# Editing a minibinder against a bacterial CENP-V/GFA domain-containing protein

The starting design was a 93-residue minibinder that laid its second and third helices against strands and loops of a bacterial CENP-V/GFA domain-containing protein.

Target sequence: MESARLTGRCLCGAVHYGSPGPVLFSIVCHCRDCQRASGSGGVPVLGVPKPSFICQGPVKQSRIIGGSGLPAVRNFCGDCGSLLFGTPESAPEMVTIYVGSLDDPALFSPTAVLFVGQRPPWAKLATPLTEHETLPEH

Starting design: NRRFDDSESVREVKDYLRRIKEFLARMGDLEGELMVSNMIADYDFEEVAESAEFMAEWYAKKAKGKDVSSYERRVYEDLAPIFRSMAEFFRSQ

Here is the predicted structure of the unmutated complex.
């Protein structure tokens, strides 16, 4: 089996991670929490299994109650502050990689856009995707 | 060609996945819906099989949860073997 297919790092290089996949889902989230946490108009995110995810370096965490009612756990480099991946308590079997931290962000191929009602007008993607006003319908 | 055009049997399985996706959406199962959506869009069938294996285990664990209703438990118990069969199918492709 080949080594990690998905690799990434923080800006300063002190934290690095890898995953062999699979990519379980691939989305852009526009909720206001994601915007504030990233300083962007929305966060490209993909999910991978947690047991095969490997990370080394000075990672720190922040824990904020999210829309699920469970803490959203965001992992960032303790040295440079780069936001790297989430470890959601609502889905503890997964890691949600923030695509901007990937070594090859062209691997990102999103299939859905979440919380479009919270999306600033300038943050719309060029590629049409399934859009949800909040979470997918019940 | 499998990379750009699904075979008839793959199309049939993906049509079934679309029905599962709609069902999961109606249940409010965000993670399940997103994972099925990704499987439908993915042409790397080894990766799809691995995702299906993850989903089988995902639902097997959810079926054992203490806070699930009897309806939800039955659904999760049914979904787990479905995804396991899909993993076998896609691995054979």
């Amino acid at each position: 089996m080949e080594s990690a297919r998905l690799t990434g790092r923080c800006l300063c290089g002190a934290v690095h991670y890898g995953s062999p996949g699979p990519v379980l889902f691939s989305i852009v989230c526009h909720c206001r929490d994601c915007q504030r946490a990233s300083g962007s108009g929305g966060v490209p995110v993909l999910g991978v299994p947690k047991p095969s995810f490997i990370c080394q370096g000075p990672v720190k965490q922040s824990r904020i109650i999210g829309g699920s009612g469970l803490p959203a756990v965001r992992n960032f480099c303790g040295d440079c502050g780069s936001l790297l991946f989430g470890t959601p308590e609502s889905a503890p079997e997964m890691v949600t990689i923030y695509v901007g931290s990937l070594d090859d962000p062209a691997l990102f191929s999103p299939t859905a856009v979440l919380f479009v009602g919270q999306r600033p007008p300038w943050a719309k993607l060029a590629t049409p995707l399934t859009e949800h006003e909040t979470l997918p319908e019940h | 060609n499998r990379r750009f055009d699904d075979s008839e049997s793959v199309r049939e399985v993906k049509d079934y996945l679309r029905r599962i996706k709609e069902f999961l959406a109606r249940m409010g199962d965000l993670e399940g819906e997103l994972m099925v959506s990704n499987m439908i869009a993915d042409y790397d069938f080894e990766e799809v099989a691995e995702s299906a294996e993850f989903m089988a285990e995902w639902y097997a664990k959810k079926a054992k949860g203490k806070d699930v209703s009897s309806y939800e438990r039955r659904v999760y118990e049914d979904l787990a073997p479905i995804f396991r069969s899909m993993a076998e199918f896609f691995r054979s492709q």

On helix 2, binder L34 rested against target F25 and I27, and M35 against target L24 and M94. Binder N38 hydrogen-bonded to the backbone of target V23, while L30 and E33 met target P136. On helix 3, binder F54 lay among target L24, P49, E93 and M94, with W58 nearby. Binder E47 formed a salt bridge with target R5 and a hydrogen bond to the target's V23 backbone.

All structures and outcomes here came from computational models, and none was checked by experiment. Each mutant was made from, and compared with, the incumbent, the top-ranked design at that point.

## E33D and E47D

The mutant with E33D and E47D ranked worse than the starting design. Binder D33 still met target P136, but D47 only grazed target P22, losing the salt bridge to R5 and the hydrogen bond to V23. Aspartate has the same charge as glutamate but is a carbon shorter, so lost reach at position 47 was the likelier cause.

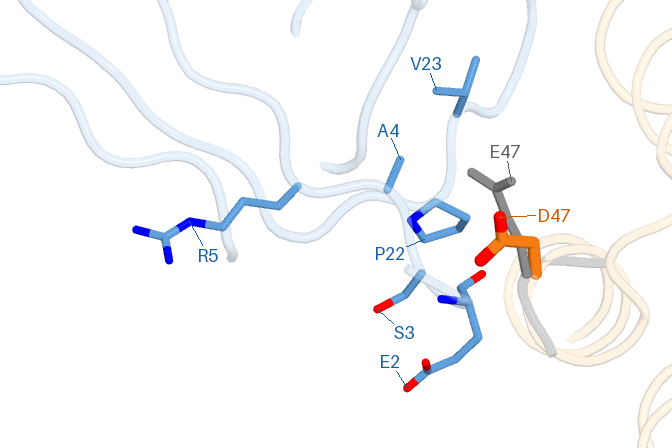
Binder E47D near target R5, P22 and V23, with the old side chain gray, the new one orange and target residues blue. Throughout, dashed lines are the polar contacts of just the one model drawn; the text goes by what most predictions agree on, which may be fewer bonds.

## S51K and K61Q

Together, S51K and K61Q were predicted to destabilize the complex severely. Binder K51 lay against target P22, where serine had hardly made contact, and Q61 settled against target E93. However, binder N38 and E47 both lost their hydrogen bonds to target V23, and E47 also left P22. The long lysine may have crowded these neighbours.

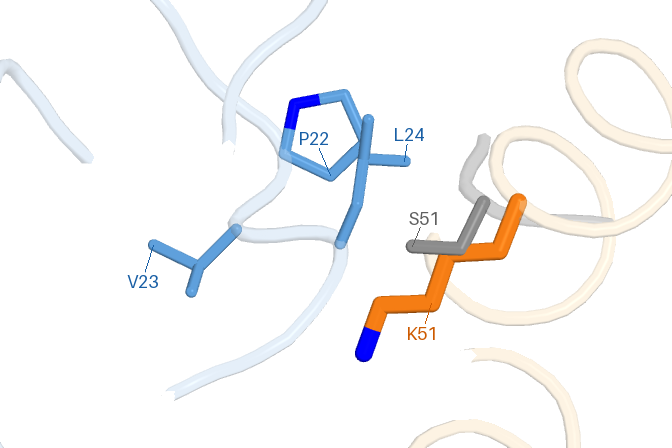
Binder S51K beside target P22, V23 and L24.

## R26Y and F54H

With R26Y and F54H, the mutant came out far behind in the prediction and could not be placed reliably on the target. Binder R26 had only brushed target H138, whereas F54 had occupied a largely nonpolar patch. Putting a smaller, more polar ring there was probably the costlier edit.

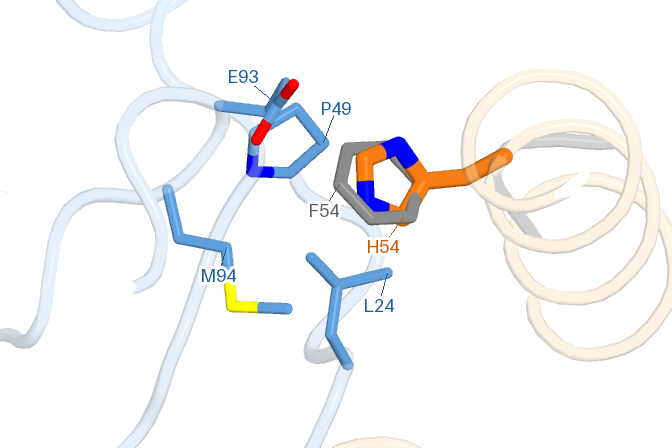
Binder F54H, laid onto the earlier design's pose, with target L24, P49, E93 and M94.

## M35S and E47V

Predicted affinity was much lower with M35S and E47V, and no dependable binding arrangement emerged. Serine was likely too short to replace binder M35 against target L24 and M94. Valine at binder position 47 could form neither a salt bridge nor a side-chain hydrogen bond. Either loss could have contributed.

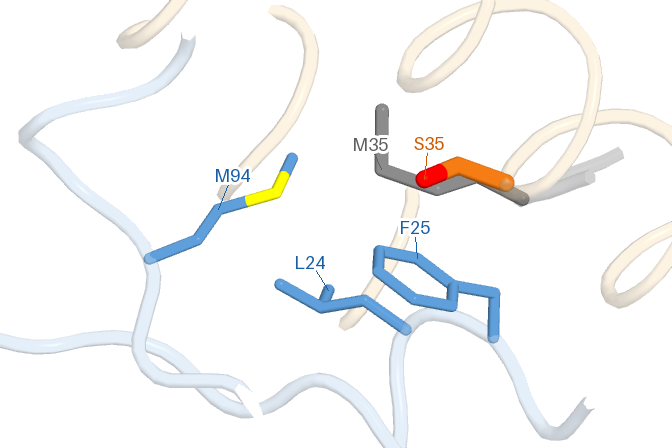
Binder M35S near target L24, F25 and M94.

## R26H and S51V

R26H and S51V left the ranking about the same, so the starting design remained the incumbent. Binder V51 made fuller contact with target P22 and L24 than serine had. Binder H26 found no lasting partner, and L30 and E33 slipped off target P136. The gains and losses may have cancelled.

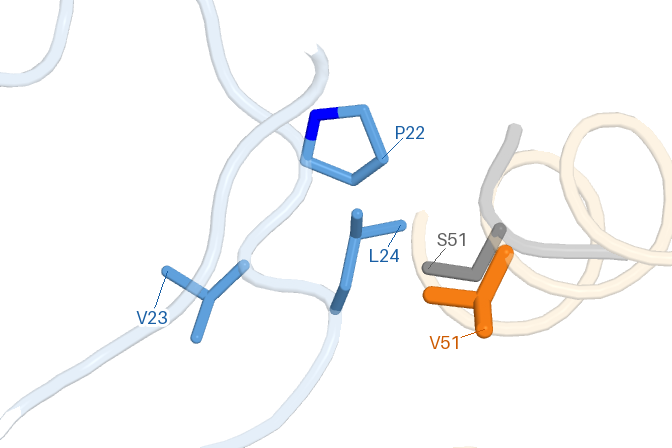
Binder S51V beside target P22, V23 and L24.

## E33N and N38Q

The mutant carrying E33N and N38Q ranked better and became the incumbent. Binder N33 kept the contact with target P136 while shedding a negative charge. Binder Q38 lay along target V23, L24 and F25, and its backbone hydrogen bond went to target S26 instead of V23. The longer amide may have fitted this strand better, although neither edit was tried alone.

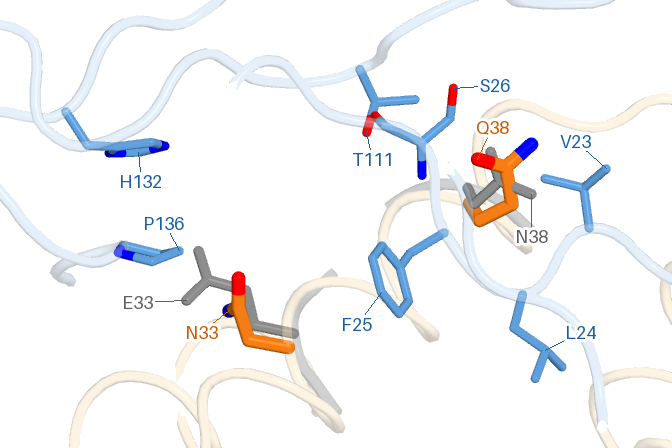
Binder N38Q and E33N with target V23, L24, F25, S26, T111, H132 and P136.

## M35I and F54S

M35I with F54S ranked far worse, and the mutant's position on the target was uncertain. Binder M35 and F54 had both covered target L24 and M94. Branched isoleucine lacks methionine's reach and serine offers little nonpolar surface, so the pair probably left that patch poorly covered.

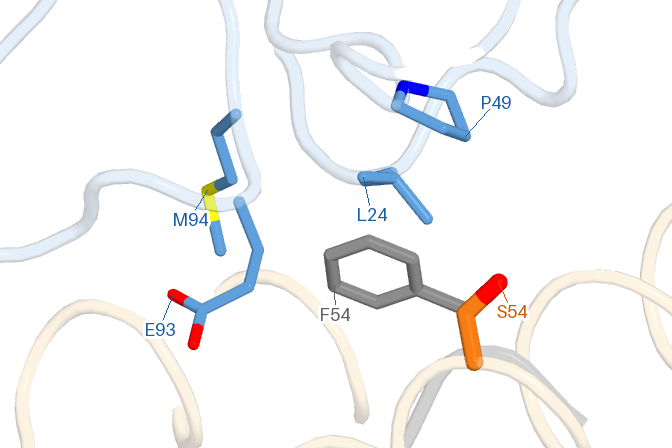
Binder F54S, laid onto the earlier design's pose, with target L24, P49, E93 and M94.

## L34V and E47L

Combining L34V and E47L lowered predicted affinity. Binder V34 still touched target F25 and I27, while binder L30 gained contact with target L114 and M35 with target F25. Binder L47 stayed against target P22 but gave up the polar links to R5 and V23. The added nonpolar contacts apparently did not make up for those links or for the smaller side chain at 34.

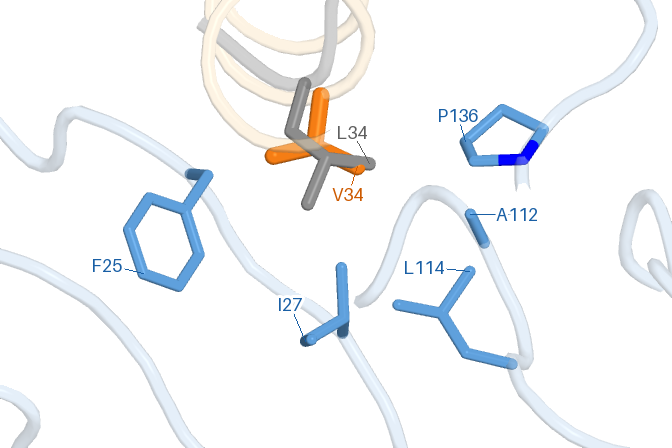
Binder L34V near target F25, I27, A112, L114 and P136.

## L34V and F54Q

Paired with F54Q, L34V fell far behind in the prediction, with no reliable placement on the target. Binder V34 had reached target F25 and I27 in the previous mutant, which pointed to F54Q as the larger problem. A flexible, polar amide would be a poor substitute for an aromatic ring against target L24, P49 and M94.

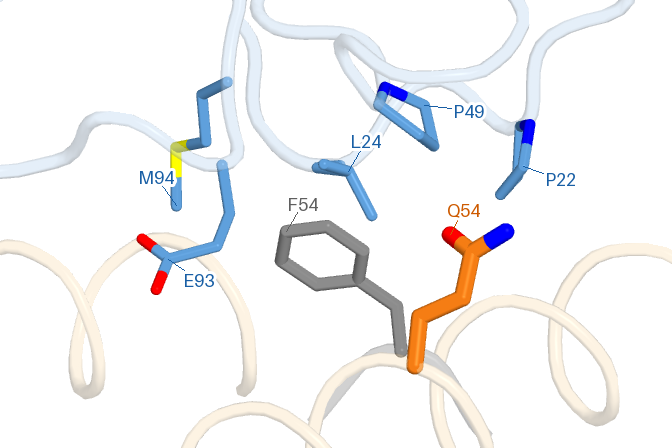
Binder F54Q, laid onto the earlier design's pose, with target P22, L24, P49, E93 and M94.

## M35L and A41R

M35L and A41R were predicted to destabilize the complex greatly. Binder L35 kept target L24 but lost M94. Binder R41 went well beyond alanine's faint contact with target T111, lying against it and hydrogen-bonding to the side chain and backbone of target S109. The lost methionine contact may have mattered, or the bulky arginine may have fitted poorly despite its new bonds.

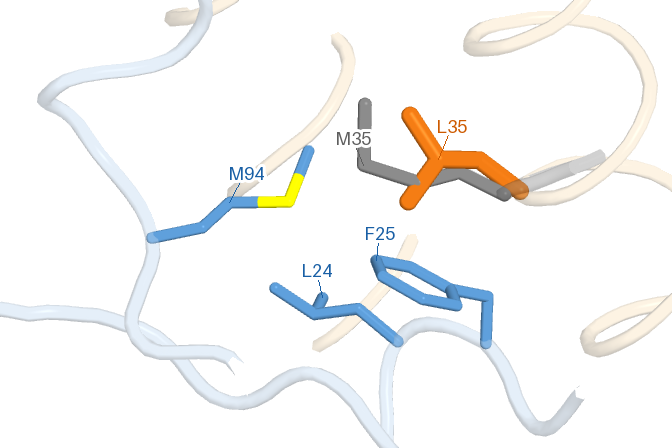
Binder M35L near target L24, F25 and M94.

## L34P and F54Y

The L34P and F54Y mutant ranked far worse and sat differently on the target. Binder P34 made no stable contact, and Y54 lay against target R5, away from the patch phenylalanine had filled. Proline cannot donate a backbone hydrogen bond and may have distorted helix 2, so the result said little about tyrosine itself.

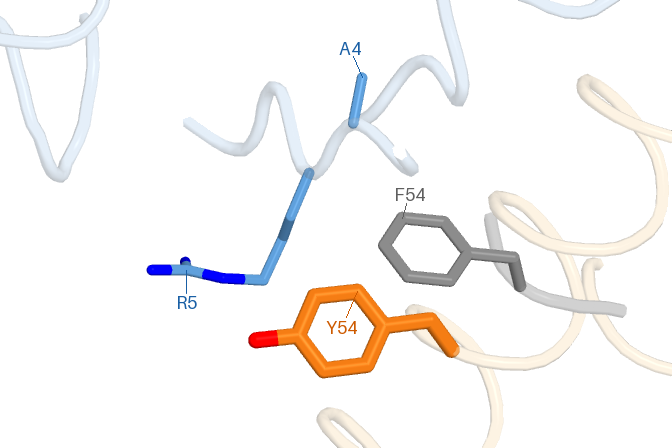
Binder F54Y with target A4 and R5, the old binder laid onto the new pose.

## L34P and E47Q

L34P with E47Q gave much lower predicted affinity, and the model settled on no trustworthy arrangement. Proline again replaced the binder leucine that had covered target F25 and I27, and was the likelier culprit. Binder Q47 could not form a salt bridge with target R5, but its effect could not be separated out.

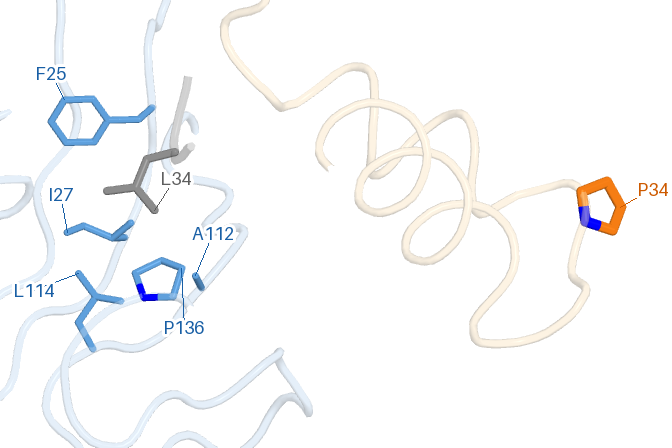
Binder L34P, laid onto the earlier design's pose, with target F25, I27, A112, L114 and P136.

## E50Q and K62R

With E50Q and K62R, the mutant came out ahead in the prediction and became the incumbent, retaining E33N and N38Q. Binder K62 had lacked a consistent partner, whereas R62 formed a salt bridge with target E93, plausibly helped by arginine's broad charged group. Binder Q50 kept the contact with target P22, and binder A25 gained one with target H138. The salt bridge was an appealing explanation, but removing the charge at 50 may also have helped.

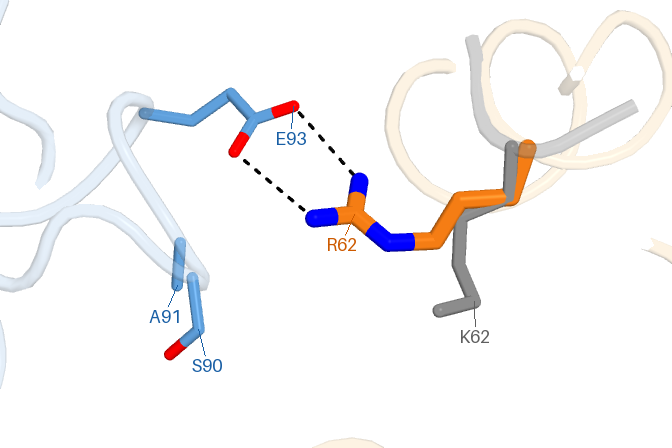
Binder K62R near target S90, A91 and E93.

## E22A and S51A

E22A and S51A made no clear difference to predicted affinity, and the incumbent stayed. Binder A22 kept only a trace of glutamate's contact with target H138, while A51 sat more closely against target P22 than serine had. Both changes were probably minor, or they offset each other.

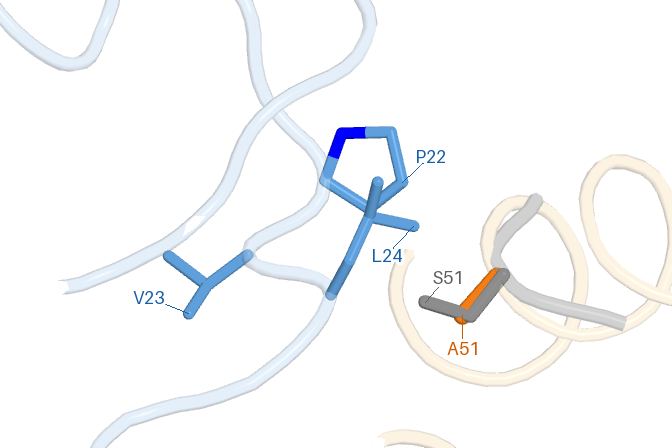
Binder S51A beside target P22, V23 and L24.

## D42T and S51A

The D42T and S51A mutant came out roughly level in the prediction and was not kept. Binder position 42, in a loop, had no regular target contact with either side chain. Binder A51 again met target P22, and binder A25 lost target H138. A small residue at 51 thus seemed tolerated without offering an evident gain.

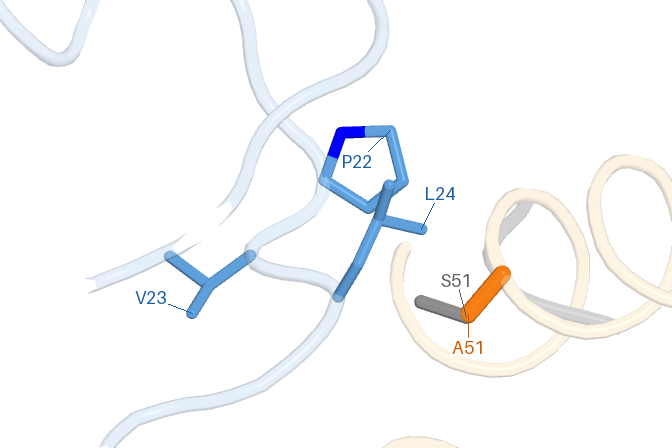
Binder S51A with target P22, V23 and L24.

## E22Q and E47K

E22Q with E47K ranked about the same, leaving the incumbent in place. Binder Q22 only skimmed target H138, which binder K21 now contacted. Binder K47 lost the links to target R5 and V23, but stayed against P22 and hydrogen-bonded to the backbone of target P20. The salt bridge therefore appeared dispensable when a long polar side chain found another partner, which aspartate and leucine had not done.

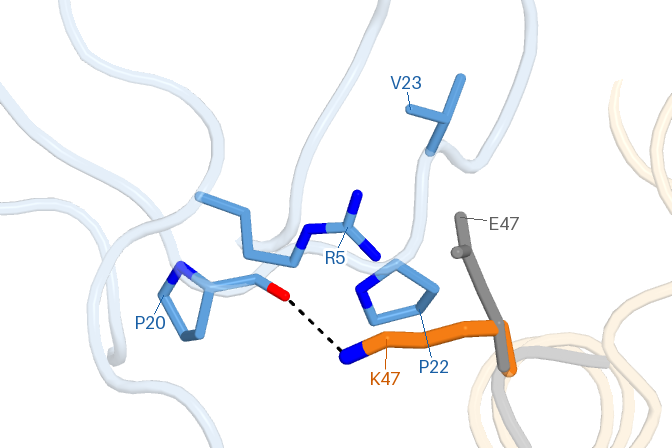
Binder E47K near target R5, P20, P22 and V23.

## L30V and W58M

L30V and W58M were predicted to destabilize the complex. Binder V30 kept target L135 but lost P136, which binder L34 picked up. Binder M58 kept only target E93, whereas tryptophan had also covered A91 and M94, and binder K61 lost its contact and salt bridge with target E93. Both smaller side chains covered less of the target, which probably explained the decline.

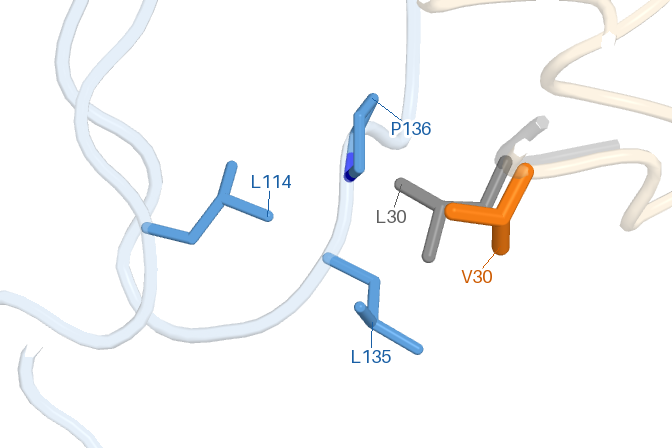
Binder L30V near target L114, L135 and P136.

## The final design and what the target wants

The best design overall carried E33N, N38Q, E50Q and K62R. It ranked better than the start, and its interface was predicted with confidence.

Final design: NRRFDDSESVREVKDYLRRIKEFLARMGDLEGNLMVSQMIADYDFEEVAQSAEFMAEWYAKRAKGKDVSSYERRVYEDLAPIFRSMAEFFRSQ

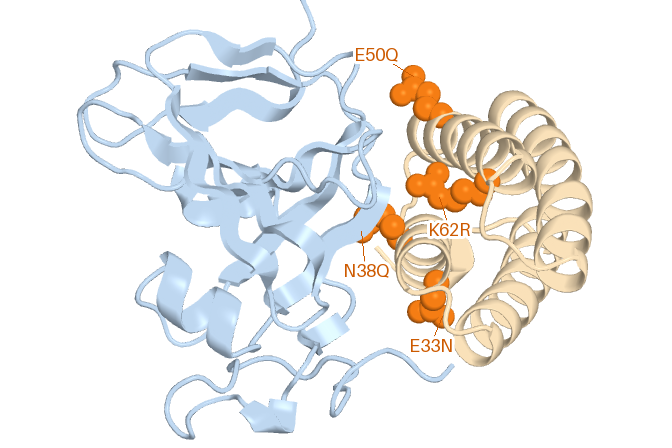
The whole final complex, with the target pale blue, the binder pale orange and side chains that differ from the start as orange spheres.

The predictions favored a nonpolar core of binder L34 against target F25 and I27, with M35 and F54 sharing target L24 and M94. Binder L30 flanked it at target L135 and P136, and W58 at target A91, E93 and M94. Every mutant that altered one of these positions ranked worse, though always with a second edit present.

Around that core, the models preferred neutral amides at binder positions 33, 38 and 50 and arginine at 62, each assessed as part of a pair. In the final model, binder N33 hydrogen-bonded to the backbone of target H138, and binder K61 and R62 both formed salt bridges with target E93. Binder Q38 lay along target V23 to F25, though its hydrogen bond to S26 was no longer seen. Binder position 47 seemed to need a long polar side chain able to reach the target backbone near P22, while position 51 accepted serine, alanine or valine.

The predictions argued against smaller or more polar core residues, proline within helix 2, and a long side chain at binder position 51. New contacts at the rim did not raise predicted affinity when core contacts were lost alongside them.